Nanobody variants against a glyoxalase-like protein

The target was a glyoxalase-like domain-containing protein from Actinomycetes, and the sequence used may represent a single domain of it.

Target sequence: MPHRSRLAVLLLDLPPAHHAAGTAFWAGATGRTAAPDPADDSWASLGSLAGGLHLEVQRTGEGTPPRWHVDVETDDVPAEVARLETLGARRLADMGSFWQMTDPAGLVFCVVGVQTGEAFERYAVAWP

The binder was a nanobody (VHH) of 122 residues, with this starting sequence: EVQLVESGGRLVRTGGSLRLSCAASGFTLPFSSNGWFRQAPGKEREVVAAIQVLDGRTWHADSVKGRFTISRDNAKNTVYLQMNSLKPEDTAVYYCAALANRETGGLLKMYWGQGTQVTVSS

Predicted complex (target, then binder):
């Protein structure tokens, strides 16, 4: 079944103990200014990279490990989940609007519906 | 601002039952789903159950299937977790979650409550 997908968001997950320092470090490392969400101070954007990739920071729960994860956006979540499974991904949780998955090494990532509008149309890869 | 407030966590004996509640308020964002997560000491937070706001479809982790049931009262904007046949390994802080697009930027985000402690004694 034809469908399209792309990496859309690179998320930095930071527990409270590391949130301020980690946000400042990655803002500096990327030459960006962190833009906190005015409605939710647990989220900040570092802007878009080339190819329309959003660079975002979220404050996670106490005691959680700091990590990067990616969101894969797609116009057909079931088809993309199935495709990624043929590559060795495993389903972790069905959140309705997205699937949480692991790659073959155990890295957690998310498969989500289209969120980025024109960037998806411009940069998504078509799959047979 | 969005608030999710959990209640109902307490100490219960193995085999007991408990119902968690999560009241949602302060929304300017439409939710697509609600979930319950838990985090035991030394472990990563894991999803326990989820429910879709639009069609009511539910999902439960294998570790809790048949014992826990997520439900939602749309009129009260409240999500519940009915927990039966509790085991010591269910001991964790339980977090209510809501999934919605952020007003800024439109990206999907998980919103969290403060957590409620459930302790299951032998």
């Amino acid at each position: 079944m034809p469908h399209r997908s792309r990496l859309a968001v690179l998320l930095l997950d930071l527990p409270p103990a590391h949130h301020a320092a980690g946000t400042a470090f990655w803002a500096g490392a990327t030459g960006r200014t962190a833009a906190p969400d005015p409605a939710d101070d647990s989220w900040a954007s570092l802007g878009s990279l080339a190819g329309g990739l959003h660079l975002e920071v979220q404050r996670t729960g106490e005691g959680t490990p700091p990590r990067w994860h990616v969101d894969v956006e797609t116009d057909d979540v079931p088809a993309e989940v199935a495709r990624l499974e043929t590559l060795g991904a495993r389903r972790l949780a069905d959140m309705g609007s997205f699937w949480q998955m692991t790659d073959p090494a155990g890295l957690v990532f998310c498969v989500v519906g289209v969120q980025t509008g024109e960037a998806f149309e411009r940069y998504a890869v078509a799959w047979p | 601002e969005v608030q999710l407030v959990e209640s109902g966590g307490r100490l219960v004996r193995t085999g007991g039952s408990l119902r968690l509640s999560c009241a949602a308020s302060g929304f300017t964002l439409p939710f697509s789903s609600n979930g319950w997560f838990r985090q035991a000491p030394g472990k990563e937070r894991e999803v326990v159950a989820a429910i879709q706001v639009l069609d009511g479809r539910t999902w439960h982790a294998d570790s809790v299937k048949g014992r826990f049931t997520i439900s939602r009262d749309n009129a009260k904007n409240t999500v519940y977790l009915q927990m039966n046949s509790l085991k010591p390994e269910d001991t964790a802080v339980y977090y209510c979650a809501a999934l919605a697009n952020r007003e800024t930027g439109g990206l999907l985000k998980m919103y969290w409550g403060q957590g409620t402690q459930v302790t299951v004694s032998s």

The site on the target included a loop carrying Asp37 and Asp40, the stretch from Gly61 to Arg67, a strand and loop from Leu92 to Phe98, and further residues such as Trp43, Glu56, Val112 and Gln115. Residues are numbered sequentially along each chain, without an antibody numbering scheme. All structures and effects on binding were computed, and none was tested by experiment. Each variant was built on the working design, meaning the best sequence up to that point, and compared with it.

Predicted binding to the target improved under the replacement of glutamine 52 to asparagine, in CDR2 of the binder. Gln52 had rested against target Gly96, whereas Asn52 hydrogen-bonded to its backbone, and binder Arg57 gained a hydrogen bond to the same backbone. An amide held on a shorter side chain probably suited the distance to this loop. Asn52 entered the working design.

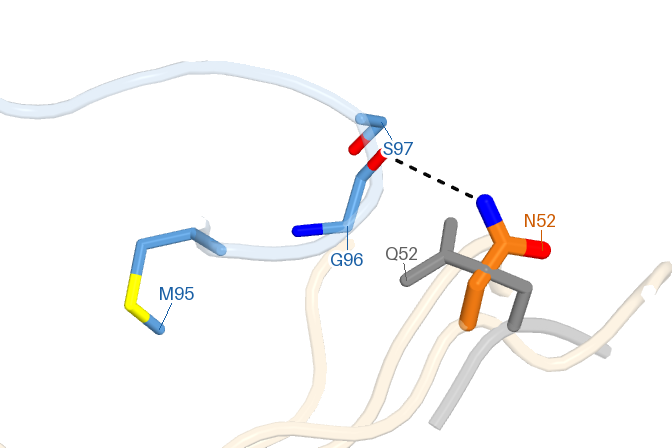
Glutamine 52 to asparagine, with the old side chain in gray, the new one in orange, and target Met95, Gly96 and Ser97 in blue. Here and below, any dashes link polar atoms that lie close in one sampled model; the text counts only contacts that most of the models share.

Following the change of asparagine 52 to aspartate, modelled binding was reduced. Asp52 still touched target Gly96 but made no hydrogen bond to it, and binder Gln39 lost a bond to the backbone of target Glu62. Aspartate is about the size of asparagine but cannot donate a hydrogen bond to a backbone carbonyl, which may explain the difference. Asn52 stayed.

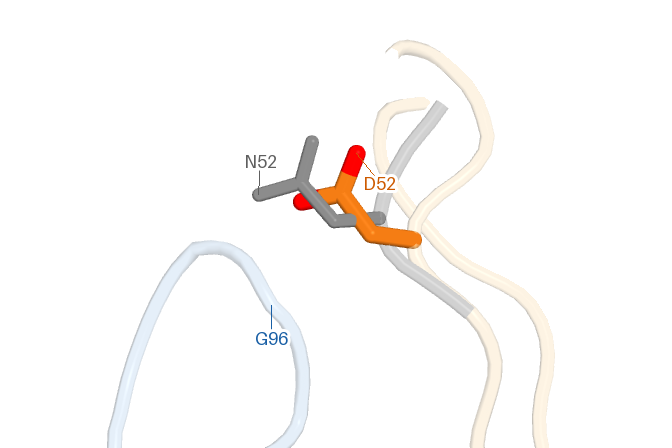
Asparagine 52 to aspartate, beside target Gly96.

Once leucine 99 to valine was introduced in CDR3, predicted affinity was higher. Both side chains lay against target Phe98, so the differences appeared elsewhere: binder Leu108 gained contact with target Val112 and binder Asn52 settled against target Gly96, although binder Gln39 lost its bond to target Glu62. The smaller residue may have let its neighbors sit closer to the target. Val99 was carried forward.

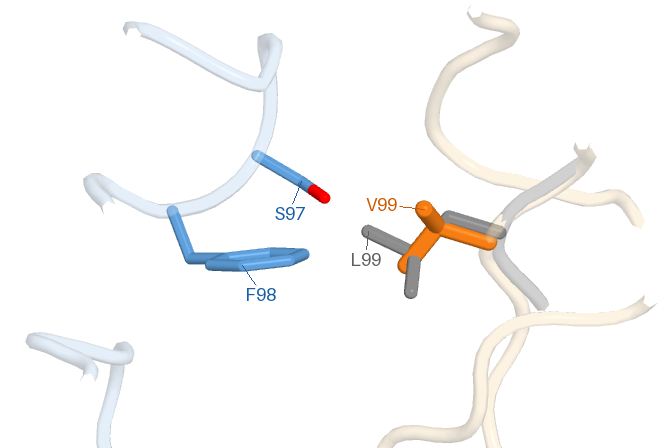
Leucine 99 to valine, with target Ser97 and Phe98.

For binding to the target, valine 99 to tryptophan was predicted to be highly detrimental. Trp99 reached target Met95 as well as Phe98, but binder Val47, Leu108 and Met110 lost their respective contacts with target Ala93, Val112 and Phe98. The bulky ring probably crowded the surrounding interface, consistent with valine, the smallest of the three residues tried here, ranking highest. Val99 was retained.

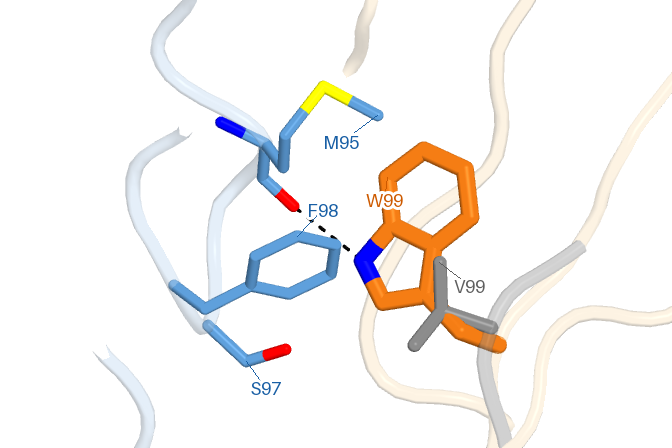
Valine 99 to tryptophan, near target Met95, Ser97 and Phe98.

Given tyrosine 111 to lysine in CDR3, binding was expected to diminish. Tyr111 had only grazed target Asp40, and Lys111 formed a salt bridge with it. Nearby, binder Lys109 gained a salt bridge to target Asp37 and lost its hydrogen bond to target Ser42. These contacts did not clearly explain the decline, though exposed salt bridges often repay little of the cost of stripping water from their charges. The working design kept Tyr111.

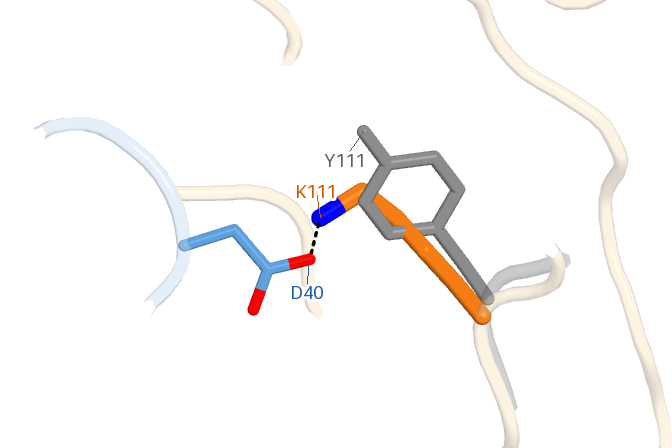
Tyrosine 111 to lysine, next to target Asp40.

With leucine 108 to tyrosine in place in CDR3, the modelled binder plausibly bound the target less well. Leu108 had packed against target Val112 and Gln115. Tyr108 kept the hydrogen bond from its backbone to target Gln115 but lost both packing contacts, suggesting that the long, flat ring fitted this surface less well than a branched aliphatic chain. The variant was set aside.

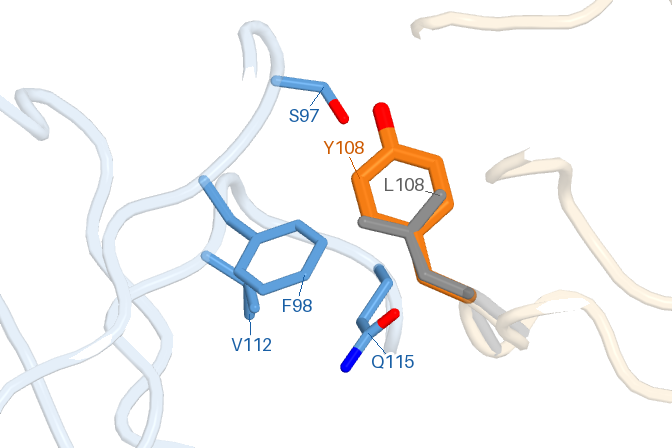
Leucine 108 to tyrosine, among target Ser97, Phe98, Val112 and Gln115.

Under the paired CDR2 replacements alanine 50 to glycine and arginine 57 to lysine, predicted binding was severely impaired. Ala50 had touched target Met95, while Arg57 had made a salt bridge to target Asp94 and a hydrogen bond to the backbone of target Gly96. Neither new residue held a lasting contact. Glycine lacks the methyl group, and lysine keeps the charge without the reach and multiple donor atoms of arginine. Either loss could have mattered, and neither replacement was kept.

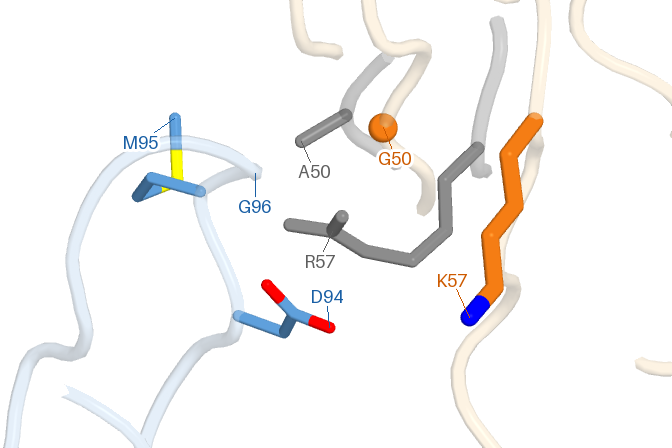
Arginine 57 to lysine and alanine 50 to glycine, with target Asp94, Met95 and Gly96.

Following tryptophan 59 to leucine, also in CDR2, computed binding was greatly reduced. Trp59 had covered target Ala93 and Asp94, whereas Leu59 reached only Asp94. Binder Arg57 also lost its hydrogen bond to target Gly96, and binder Glu44 and Lys109 lost packing against target Pro65 and Asp40, respectively. A new contact between binder Val99 and target Met95 did not compensate. The broad indole probably both covered the strand and supported Arg57, and Trp59 remained.

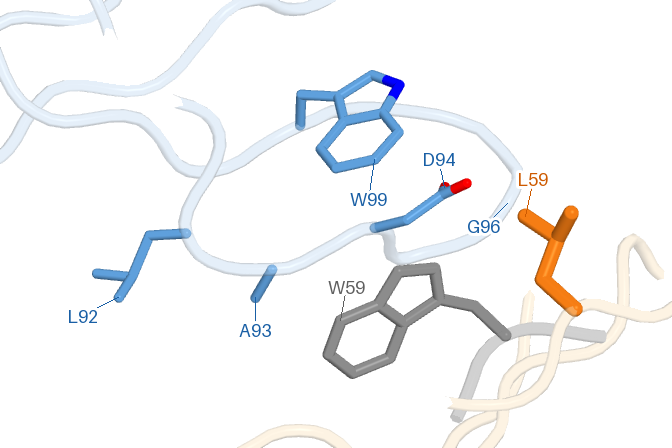
Tryptophan 59 to leucine, with target residues including Leu92, Ala93, Asp94 and Gly96.

Once arginine 102 to tyrosine was in the CDR3 sequence, expected affinity was lower. Arg102 had formed a salt bridge with target Asp37 and leaned on target Trp43, but Tyr102 touched target Ala39 instead. Other losses included the hydrogen bond from binder Thr104 to target Asp37 and the contact of binder Leu107 with target Trp43. Although binder Lys109 picked up a salt bridge to Asp37, this patch appeared to prefer a long, positive side chain at position 102. Arg102 was kept.

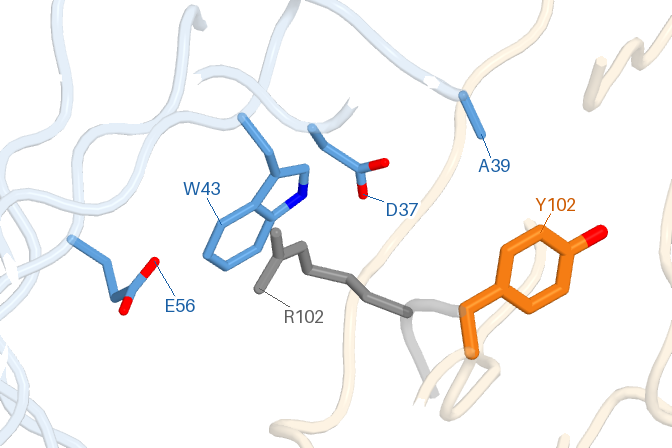
Arginine 102 to tyrosine, near target Asp37, Ala39, Trp43 and Glu56.

For modelled binding, leucine 108 to asparagine was detrimental. Asn108 preserved both the backbone hydrogen bond and the packing with target Gln115 but no longer touched target Val112, and a new salt bridge from binder Arg102 to target Glu56 did not rescue the variant. Tyrosine and asparagine had now both given up that valine contact, which pointed to its value. Leu108 stayed in the working design.

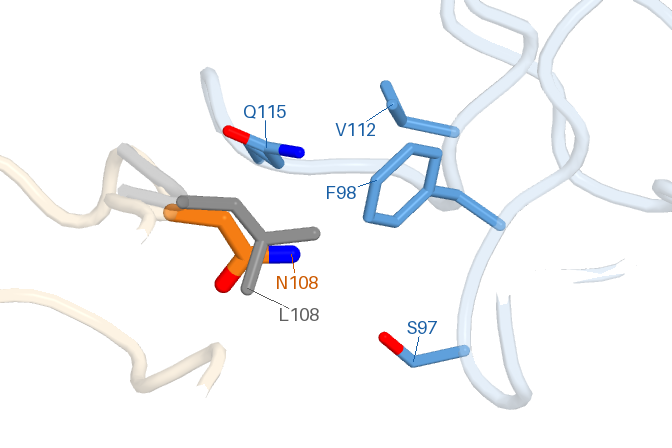
Leucine 108 to asparagine, among target Ser97, Phe98, Val112 and Gln115.

Given leucine 29 to threonine in CDR1, the prediction was for essentially unaltered binding. Neither residue made a persistent contact with the target, so the change in size and polarity apparently mattered little to the interface. The working design retained Leu29.

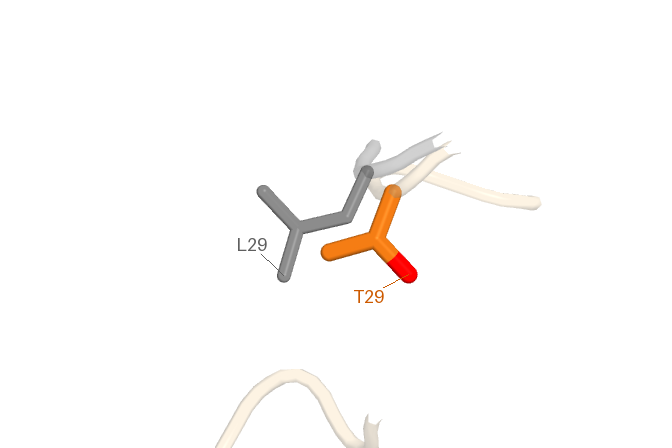
Leucine 29 to threonine, with no target residue close enough to be drawn.

With lysine 109 to tyrosine in CDR3, the binder was predicted to bind far worse. Lys109 had formed a salt bridge with target Asp40, hydrogen-bonded to target Ser42 and lain against both Asp40 and Trp43. The variant could not be placed reliably on the target, so the contacts of Tyr109 were unknown. Losing a flexible chain with a positive tip beside an acidic loop was a plausible cause. Lys109 was retained.

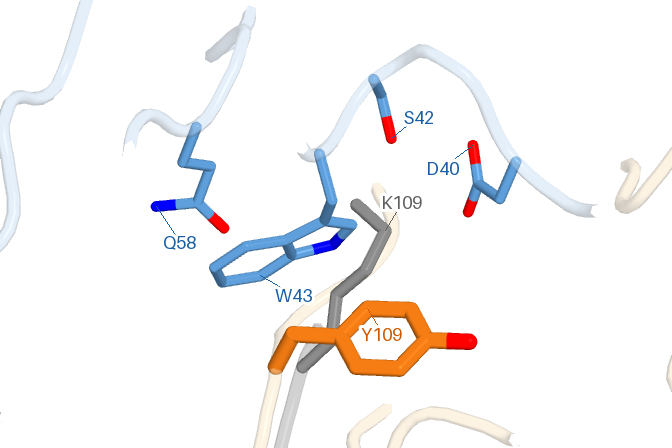
Lysine 109 to tyrosine, with target Asp40, Ser42, Trp43 and Gln58.

Computed binding was roughly preserved under threonine 104 to tyrosine, in CDR3. Thr104 had hydrogen-bonded to target Asp37, whereas Tyr104 lay along target Asp37, Pro38 and Ala39. The wider contact seemed to offset the lost bond without exceeding it, and Thr104 stayed.

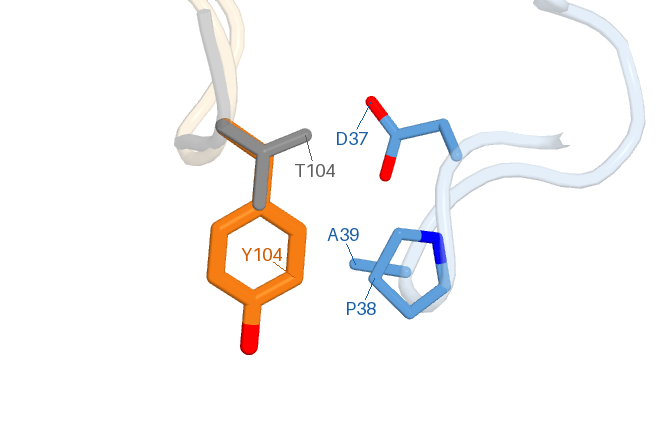
Threonine 104 to tyrosine, beside target Asp37, Pro38 and Ala39.

Following phenylalanine 31 to isoleucine in CDR1, predicted binding was enhanced. Neither residue engaged the target steadily, so direct contacts offered no explanation. Elsewhere, binder Gln39 gained a hydrogen bond to the backbone of target Gly63, and binder Arg45 and Thr104 came against target Thr64 and Asp37, respectively. The effect may have been indirect, through the shape of the loop or the seating of the binder. Ile31 joined the working design.

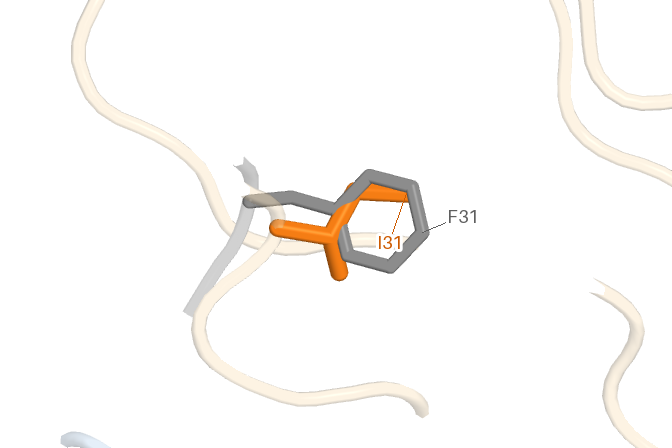
Phenylalanine 31 to isoleucine, with no target residue near enough to appear.

Once serine 32 to leucine in CDR1 and glycine 105 to aspartate in CDR3 were both in the sequence, computed affinity was higher. Leu32 packed against target Ser97, to which Ser32 had hydrogen-bonded, and binder Ser33 gained a bond to that residue's backbone. Gly105 had made no steady contact, and Asp105 sat near target Glu56, a pairing of like charges that would ordinarily be unfavorable. In the binder framework, Gln39 moved its bond from target Gly63 to Glu62, Glu44 gained a salt bridge to target Arg67, and Arg45 left target Thr64. Binder Thr104 lost its hydrogen bond to target Asp37. The gain could not be assigned to either replacement, and both were carried forward.

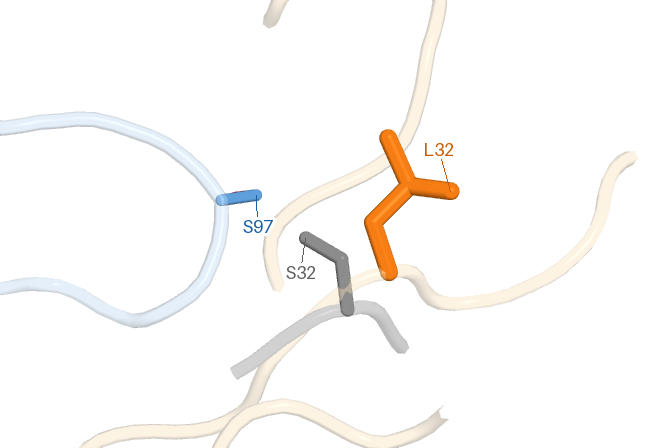
Serine 32 to leucine, beside target Ser97.

For predicted binding, aspartate 105 to threonine was detrimental. Thr105 removed the like-charge pairing with target Glu56 and only brushed target Gln115. However, binder Lys109 lost its hydrogen bond to the backbone of target Asp40, and binder Tyr111 lost its packing against the same residue. The contacts at position 105 did not explain the result, though aspartate may have helped to shape CDR3. Asp105 remained.

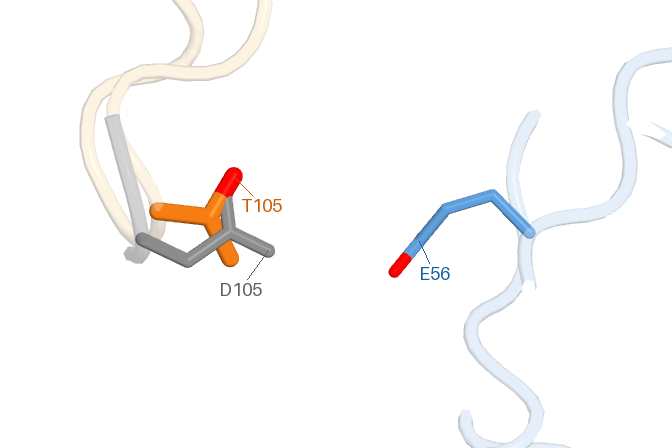
Aspartate 105 to threonine, near target Glu56.

Given arginine 57 to lysine in CDR2 together with glycine 106 to valine in CDR3, binding was expected to be weaker. Lys57 again failed to hold target Asp94 and Gly96, while binder position 106 only skimmed target Gln115 with either residue. Binder Ser33 lost its bond to the backbone of target Ser97, and binder Leu107 lost contact with target Trp43. Both variants containing Lys57 had declined, which suggested a preference for arginine, but that replacement was never tested alone. Neither change was adopted.

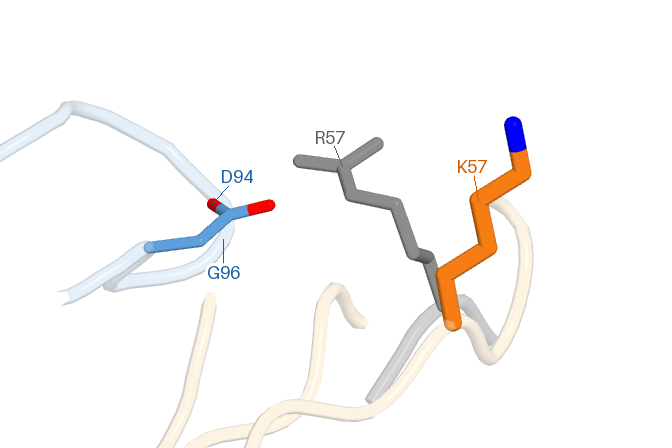
Arginine 57 to lysine, with target Asp94 and Gly96.

The best design overall carried Ile31, Leu32, Asn52, Val99 and Asp105. Its predicted binding was far better than that of the starting design, and its interface was modelled with confidence.

Final sequence: EVQLVESGGRLVRTGGSLRLSCAASGFTLPILSNGWFRQAPGKEREVVAAINVLDGRTWHADSVKGRFTISRDNAKNTVYLQMNSLKPEDTAVYYCAAVANRETDGLLKMYWGQGTQVTVSS

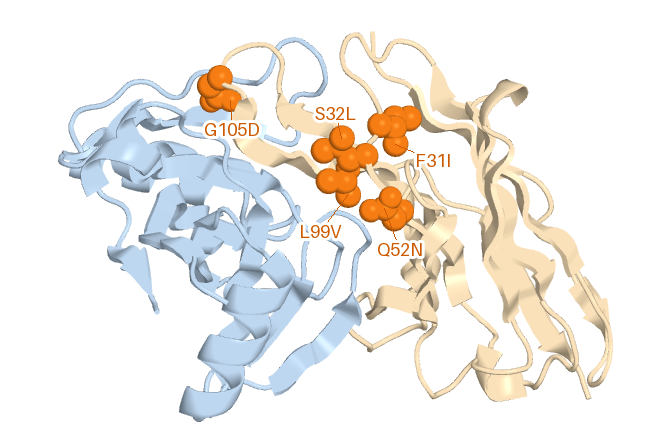
The whole final complex, with the target in pale blue, the binder in pale orange, and side chains that differ from the start as orange spheres.

Along target Ala93 to Phe98, the predictions favored closely sized side chains and hydrogen bonds to the target backbone. On the binder, that meant a short neutral amide at 52, a broad aromatic ring at 59, a compact hydrophobic residue at 99 and probably arginine at 57. Binder Phe37, Val47 and Ala50 surrounded target Met95, Ser33 bonded to the same loop, and Met110 lay against target Phe98, although none of these was varied alone. The framework contacts from binder Gln39 and Glu44 to target Glu62 and Arg67 were also untested.

Around target Asp37, Asp40 and Trp43, the predictions favored long, positive side chains, supplied by binder Arg102 and Lys109. Beside them, binder Leu107 covered the patch around target Trp43 and His54, and leucine was preferred at 108, where it reached target Val112. Binder positions 29 and 104 tolerated the replacements tried, while isoleucine at 31 and the pair Leu32 and Asp105 were favored for less evident reasons. The predictions argued against aspartate at 52, leucine at 59, great bulk at 99, tyrosine or asparagine at 108, and tyrosine in place of the charges at 102 and 109. They also cautioned against judging by charge alone, since adding a salt bridge at 111 and removing a like-charge pairing at 105 both lowered predicted binding.